The target was the growth inhibitor PemK from Candidatus Kaiserbacteria, or possibly one domain of it. Its binding site combined strands bearing aromatic and aliphatic side chains, neighbouring loops, and a helix near the C terminus.

Target sequence: MTDRRGDVVATLFPFADGVSAKKRPALICAGPWRVTSTIEVCWVVMITTTILKGWPGDLKVPDPTTAGLPVPSIIRTLKLACIDTRNITRTIGTLDKATLAAVQRNIQKRLRG

Starting binder, an 81-residue miniprotein: MKEKILELLRKQLFEDLSPEEFKEVMAELMEVLEKEQGFPIGVNEKGERYPFNNLEIKDGILSIPFKPAYSKEKGKIEIEV

All structures and outcomes were computed, and the binding assessments reflect predicted interface quality without experimental support. Each trial applied one or more replacements to the template, meaning the best design up to that point.

## Trial 1

Binder Lys74, a loop residue resting against target Asp17, was changed to His. With this replacement in place, the binder appeared to match the template in predicted binding. His74 lay against target Val19 instead, suggesting that the lysine's proximity to the aspartate was worth little. The template was kept.

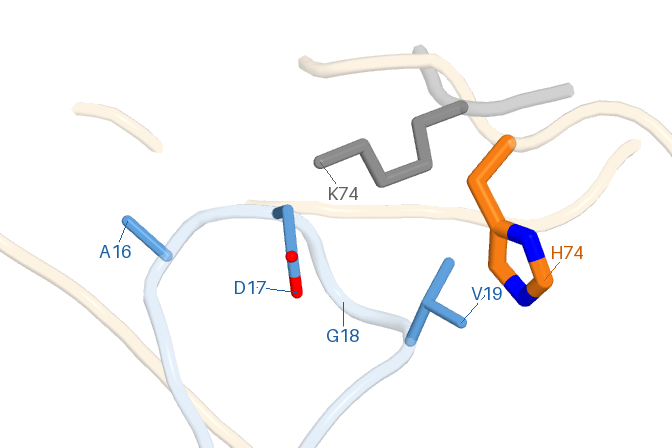
Lys74 to His near target Asp17 and Val19, with the old side chain in gray, the new one in orange and target residues in blue. In every panel, a dashed line is a polar contact in that particular model; only those that persist from model to model count as bonds in the text.

## Trial 2

Binder Phe14 was changed to Asn and Ile57 to Leu. Phe14, in helix 1, had lain against target Gln104, Ile107 and Gln108. Ile57, in strand 1, had touched target Leu78, Arg110 and Leu111 and shared a backbone hydrogen bond with Leu78.

Set against the template, the variant's predicted binding was far inferior, and it was dropped. It could not be placed reliably on the target. Losing the aromatic ring against the target helix was a plausible cause, although the leucine's different branching may also have mattered.

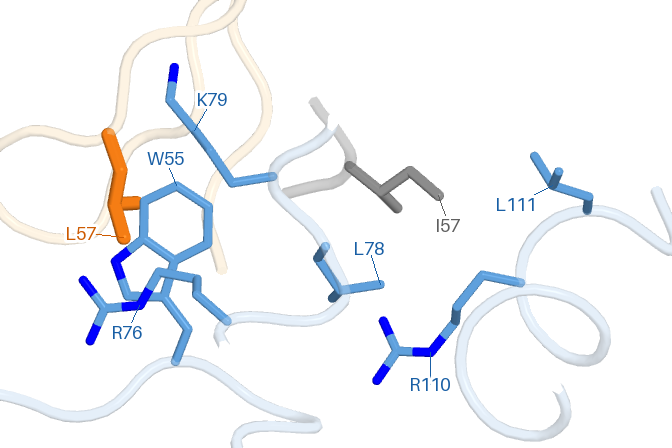
Ile57 to Leu, overlaid on the template's pose, near target Leu78, Arg110 and Leu111.

## Trial 3

Binder Pro65, in strand 2 and without steady target contact, was changed to Ser. This binder was a stronger predicted hit and became the template. Ser65 touched target Ala16 and hydrogen-bonded to its backbone, and binder Asn54 also reached Ala16. Serine probably suited this loop because, unlike proline, it could donate a hydrogen bond to exposed backbone.

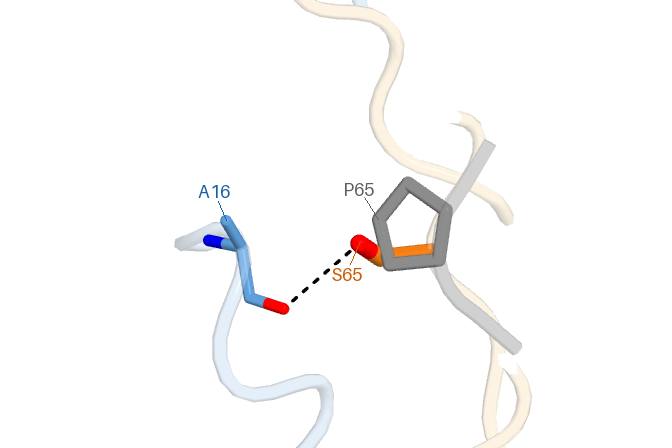
Pro65 to Ser beside target Ala16.

## Trial 4

Binder Gln12 was changed to Glu, Pro19 to Asn and Lys23 to Arg. Gln12, in helix 1, had hydrogen-bonded to target Trp43. In helix 2, Pro19 had touched target Met1 and Lys23 had touched Val35.

The variant was expected to bind more tightly, and it became the template. Glu12 preserved the bond to Trp43. Asn19 and Arg23 each hydrogen-bonded to the backbone of target Arg34, and binder Met26 joined Arg23 against Val35. Better anchoring of helix 2 was a likely reason, though no replacement could be credited alone.

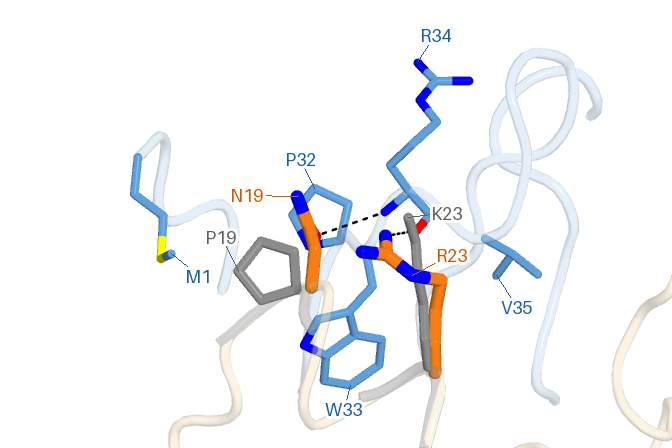
Pro19 to Asn and Lys23 to Arg near target Met1, Trp33, Arg34 and Val35.

## Trial 5

Binder Arg23 was returned to Lys, and Asn53 was changed to Ile. Arg23 had contacted target Arg34 and Val35, while Asn53, in strand 1, had only grazed target Leu80, Ala81 and Cys82.

Following these replacements, predicted binding was enhanced, and the variant became the template. Ile53 lay against target Trp43 and formed a backbone hydrogen bond with Cys82. Lys23 still touched Val35 but lacked the Arg34 bond, and binder Met26 lost its contact. The gain therefore probably came from isoleucine, which is nonpolar and favors strands, although it was not tested alone.

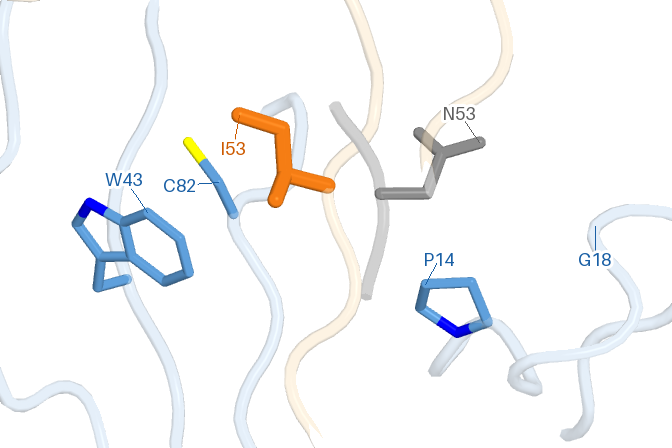
Asn53 to Ile near target Trp43 and Cys82.

## Trial 6

Binder Leu6 was changed to Ile, Tyr50 to Pro and Asn54 to Asp. Leu6, in helix 1, had brushed target Leu111 and Arg112. Tyr50, in a loop, had covered target Val41 and Cys82, and Asn54, in strand 1, had hydrogen-bonded to the backbone of target Pro14.

With these in place, the binder appeared to match the template in predicted binding and was not adopted. Ile6 settled against Leu111, Asp54 formed a salt bridge with target Lys79, and binder Arg10, Ile41 and Arg49 gained contacts. Pro50 had no steady contact, and Ser65 no longer nestled against Ala16. Gains and losses may have cancelled.

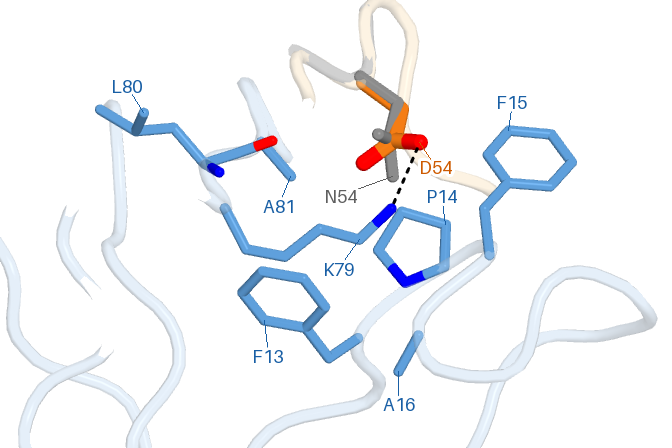
Asn54 to Asp near target Pro14, Ala16 and Lys79.

## Trial 7

Binder Glu12 was changed to Trp, Ile53 to Tyr and Glu56 to Val. Glu12 had hydrogen-bonded to target Trp43, and Ile53 had engaged Trp43 and Cys82. Glu56, in strand 1, had lain against target Trp55 and formed a salt bridge with Lys79.

Compared with the template, predicted binding was inferior, and the variant was dropped. The pose shifted: Trp12 met target Trp33, Trp43 and Cys82, Tyr53 only skimmed Gly18, and Val56 moved to Pro14 and Ala16. The backbone bonds to target Cys82 and Leu80 disappeared, suggesting that the new contacts did not repay the disrupted strand pairing and lost salt bridge.

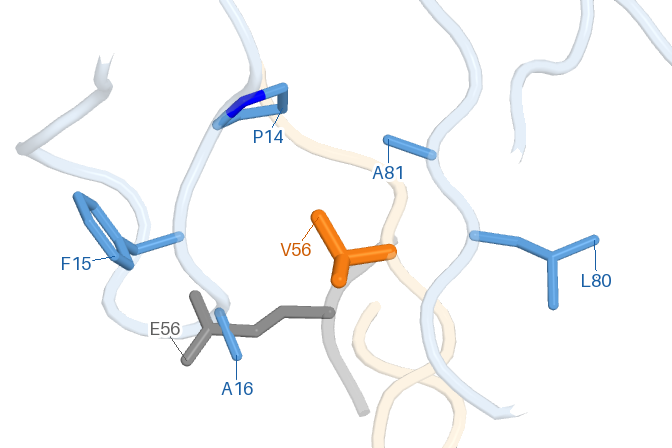
Glu56 to Val near target Pro14 and Ala16, with the old binder overlaid on the new pose.

## Trial 8

Binder Asn19 was changed to Glu, Phe52 to Ser and Lys74 to Glu. Asn19 had hydrogen-bonded to the backbone of target Arg34, Phe52 in strand 1 had rested on target Ile83, and Lys74 had grazed target Asp17.

This binder was a much weaker predicted hit and was discarded. No dependable pose emerged. Loss of the Asn19 bond, removal of the ring from Ile83 or repulsion between Glu74 and Asp17 could each have contributed.

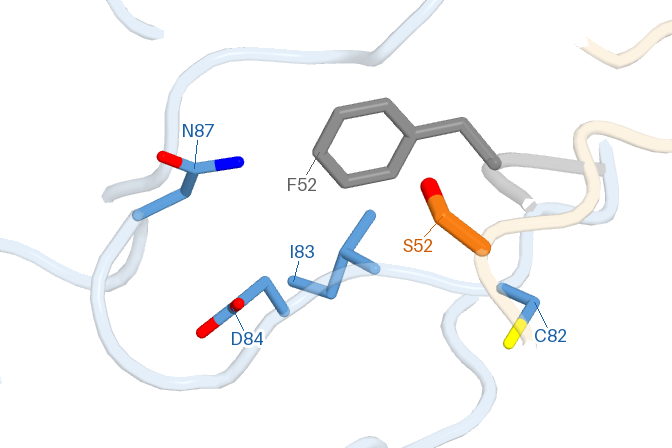
Phe52 to Ser near target Cys82, Ile83 and Asp84.

## Trial 9

Binder Leu17 was changed to Ala, Phe22 to Leu and Lys74 to Arg. The backbone of Leu17, in a loop, had hydrogen-bonded to target Trp33. Phe22, in helix 2, had spanned target Trp33, Val35 and Val41, and Lys74 had skirted Asp17.

The variant was expected to bind far less tightly and was rejected. Ala17 lost the bond and merely brushed target Arg5, Leu22 reached only Trp33, and Arg74 remained marginal. The smaller side chains probably left this nonpolar patch underfilled.

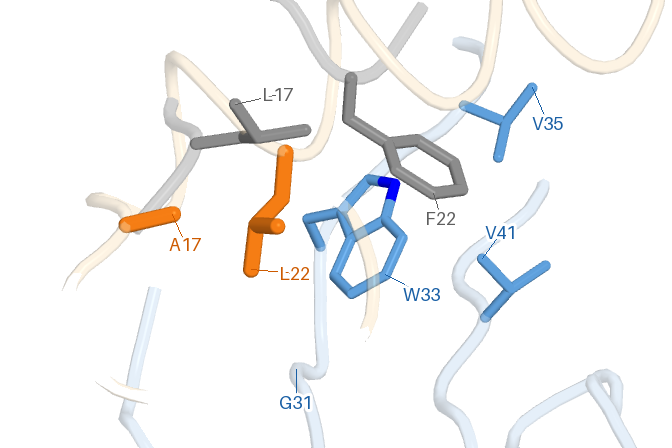
Phe22 to Leu and Leu17 to Ala near target Trp33, Val35 and Val41.

## Trial 10

Binder Asn19 was changed to Leu, Tyr50 to Met and Glu56 to Arg. These residues had engaged, respectively, target Arg34, Val41 with Cys82, and Trp55 with Lys79.

Following the replacements, predicted binding was greatly reduced, and the template stood. Leu19 touched target Trp33 but lacked the Arg34 bond, Met50 moved to target Ile39, and Arg56 made only glancing contacts. Placing a positive charge beside Lys79, where a salt bridge had been, was one likely cost.

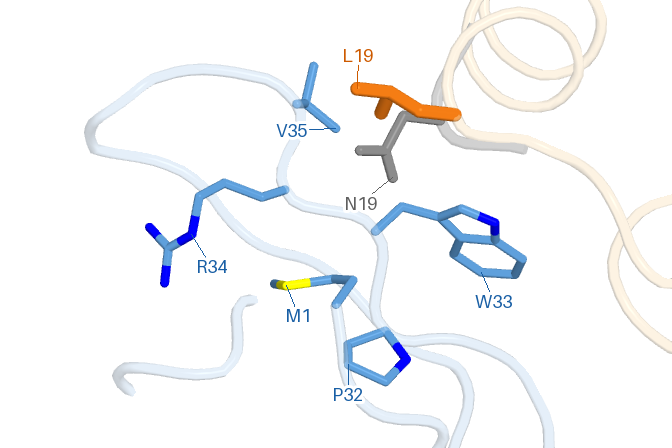
Asn19 to Leu near target Trp33 and Arg34.

## Trial 11

Binder Asn54, hydrogen-bonded to the backbone of target Pro14, was changed to Asp, and Lys72, a loop residue without steady target contact, to Asn. With both in place, the binder appeared to equal the template in predicted binding and was not adopted.

Asn72 stayed clear of the target. As in trial 6, Asp54 paired with target Lys79 while Ser65 ceased to rest against Ala16. The salt bridge seemed to be an even exchange for contact with that target loop.

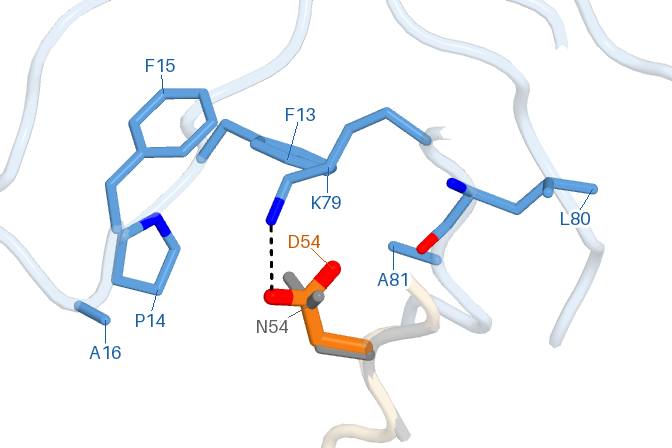
Asn54 to Asp beside target Pro14, Ala16 and Lys79.

## Trial 12

Binder Ser18 was changed to Ala, Phe22 to Asp and Tyr50 to Trp. Ser18, in a loop, had brushed target Trp33, Phe22 had covered Trp33, Val35 and Val41, and Tyr50 had touched Val41 and Cys82.

Set against the template, predicted binding was far inferior, and the variant was dropped. Ala18 made no steady contact, Asp22 reached only Trp33, and binder Asn19 lost its Arg34 bond. Trp50 spread over target Val35, Ile39 and Val41, which apparently did not compensate. As in trial 9, loss of the Phe22 ring was a likely factor, here compounded by a charge on a nonpolar surface.

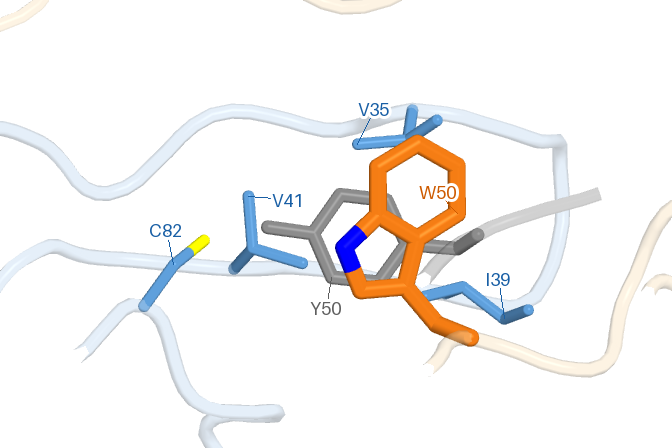
Tyr50 to Trp near target Val35, Ile39, Val41 and Cys82.

## Trial 13

Binder Leu6, only lightly in contact with target Leu111 and Arg112, was changed to Asp. The result was a much weaker predicted hit and was discarded. Its position on the target was unresolved.

The sparse contacts did not explain so large a loss. Since isoleucine had been tolerated in trial 6, a nonpolar side chain here may have supported helix 1 or the binder's core.

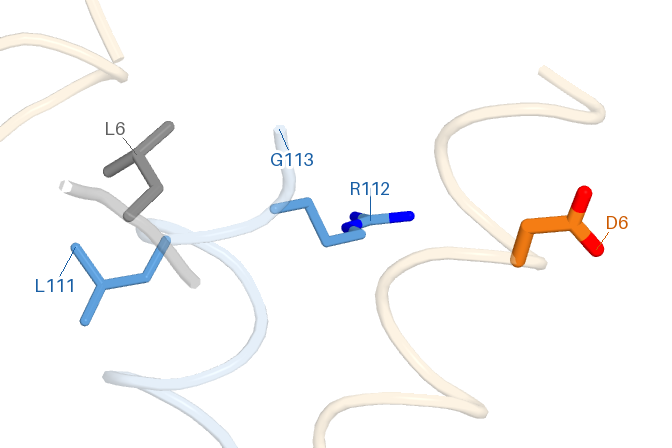
Leu6 to Asp, overlaid on the template's pose, near target Leu111 and Arg112.

## Trial 14

Binder Leu55 was changed to Glu. This strand 1 residue had lain against target Trp43 and Leu80 and paired with the Leu80 backbone. The variant was expected to bind far less tightly and was rejected. No credible arrangement of the complex was obtained, probably because a carboxylate was costly to bury against these nonpolar residues.

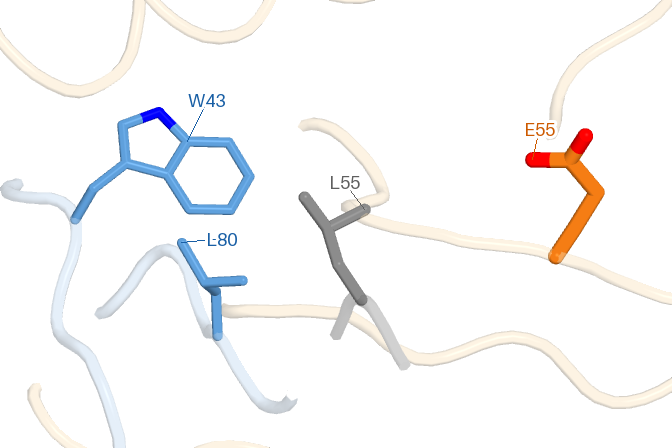
Leu55 to Glu, overlaid on the template's pose, near target Trp43 and Leu80.

## Trial 15

Binder Leu13, in helix 1 against target Trp43, was changed to Tyr, and Lys23, against target Val35, to Ser. Following these replacements, predicted binding was greatly reduced, and the template was kept.

Tyr13 reached target Cys29, Trp43, Leu80, Ile107 and Leu111, while Ser23 traded Val35 for a hydrogen bond to the Arg34 backbone. The broader contacts did not account for the decline. Tyrosine may have crowded the site or buried its hydroxyl, or the long side chain on Val35 may have been missed.

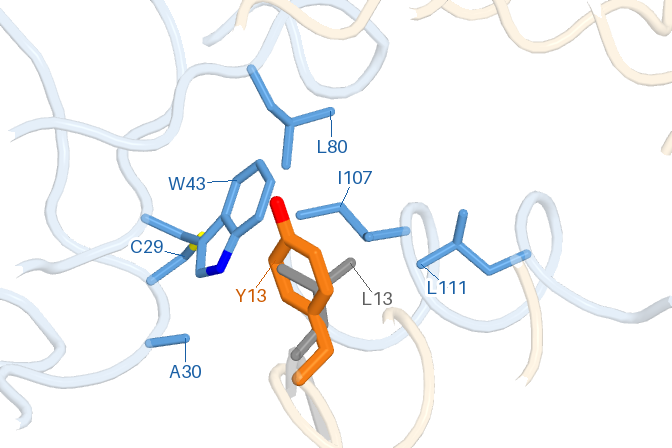
Leu13 to Tyr among target Cys29, Trp43, Leu80, Ile107 and Leu111.

## Trial 16

Binder Leu9 was changed to Met, Asn44 to Tyr and Phe52 to His. Leu9, in helix 1, had touched target Trp43, Asn44 lay in a loop without steady contact, and Phe52 had rested on target Ile83.

With these in place, the binder appeared to underperform the template in predicted binding and was dropped. Met9 retained Trp43 and Tyr44 remained unengaged, but His52 left Ile83 and only grazed target Pro14 and Cys82. Its smaller, more polar ring was the likeliest cause, in keeping with trial 8.

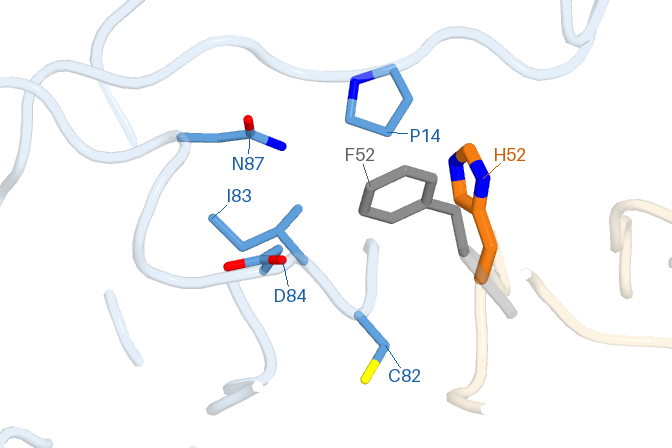
Phe52 to His near target Pro14, Cys82 and Ile83.

## Trial 17

Binder Asn19, which touched target Arg34 and hydrogen-bonded to its backbone, was changed to Asp. Compared with the template, predicted binding was far inferior, and the variant was dropped. It could not be positioned with confidence.

Aspartate lacks the amide donor of asparagine, but so did the original proline, which had allowed a pose. The negative charge may therefore have been unfavorable despite the nearby arginine, consistent with the Glu19 variant in trial 8.

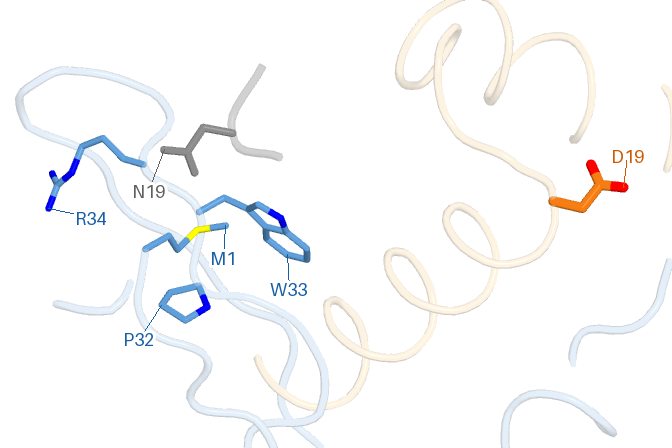
Asn19 to Asp, overlaid on the template's pose, near target Trp33 and Arg34.

## Final design and preferences of the target

The best design overall came from trial 5 and carried Gln12 to Glu, Pro19 to Asn, Asn53 to Ile and Pro65 to Ser. Its interface was modelled with confidence, and its predicted binding far exceeded that of the starting binder.

Final sequence: MKEKILELLRKELFEDLSNEEFKEVMAELMEVLEKEQGFPIGVNEKGERYPFINLEIKDGILSISFKPAYSKEKGKIEIEV

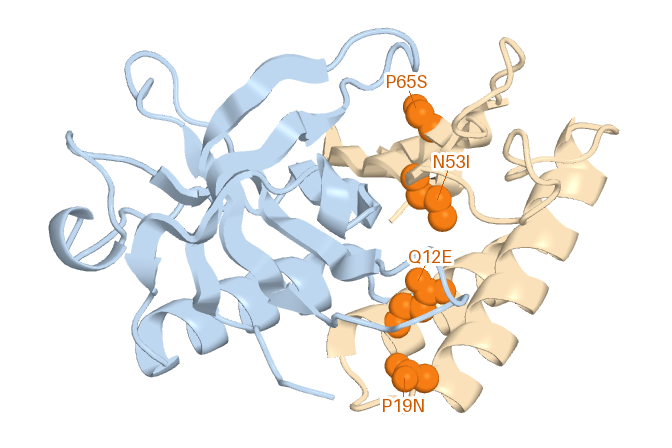
The final complex, with the target in pale blue, the binder in pale orange and side chains differing from the start as orange spheres.

The predictions favored a binder strand paired through Ile53, Leu55 and Ile57 with the backbone of target Cys82, Leu80 and Leu78. They favored aliphatic side chains at binder positions 9, 13, 53 and 55 around target Trp43. Phenylalanine was preferred at binder position 14 against the target helix, at 22 over target Trp33, Val35 and Val41, and at 52 on target Ile83, although these were only altered in combination with other replacements.

Around this core, the models favored binder Ser65 and a neutral Asn19 bonding to target loop backbone, Glu12 bonding to target Trp43, and Glu56 opposite target Lys79. Binder positions 54, 72 and 74 tolerated some variation. The clearest changes to avoid were acidic residues at binder positions 6, 19 and 55, each sufficient alone to cause a large predicted loss. Variants with bulky aromatics at binder positions 12, 13 or 53 were also disfavored, even where they touched more of the target.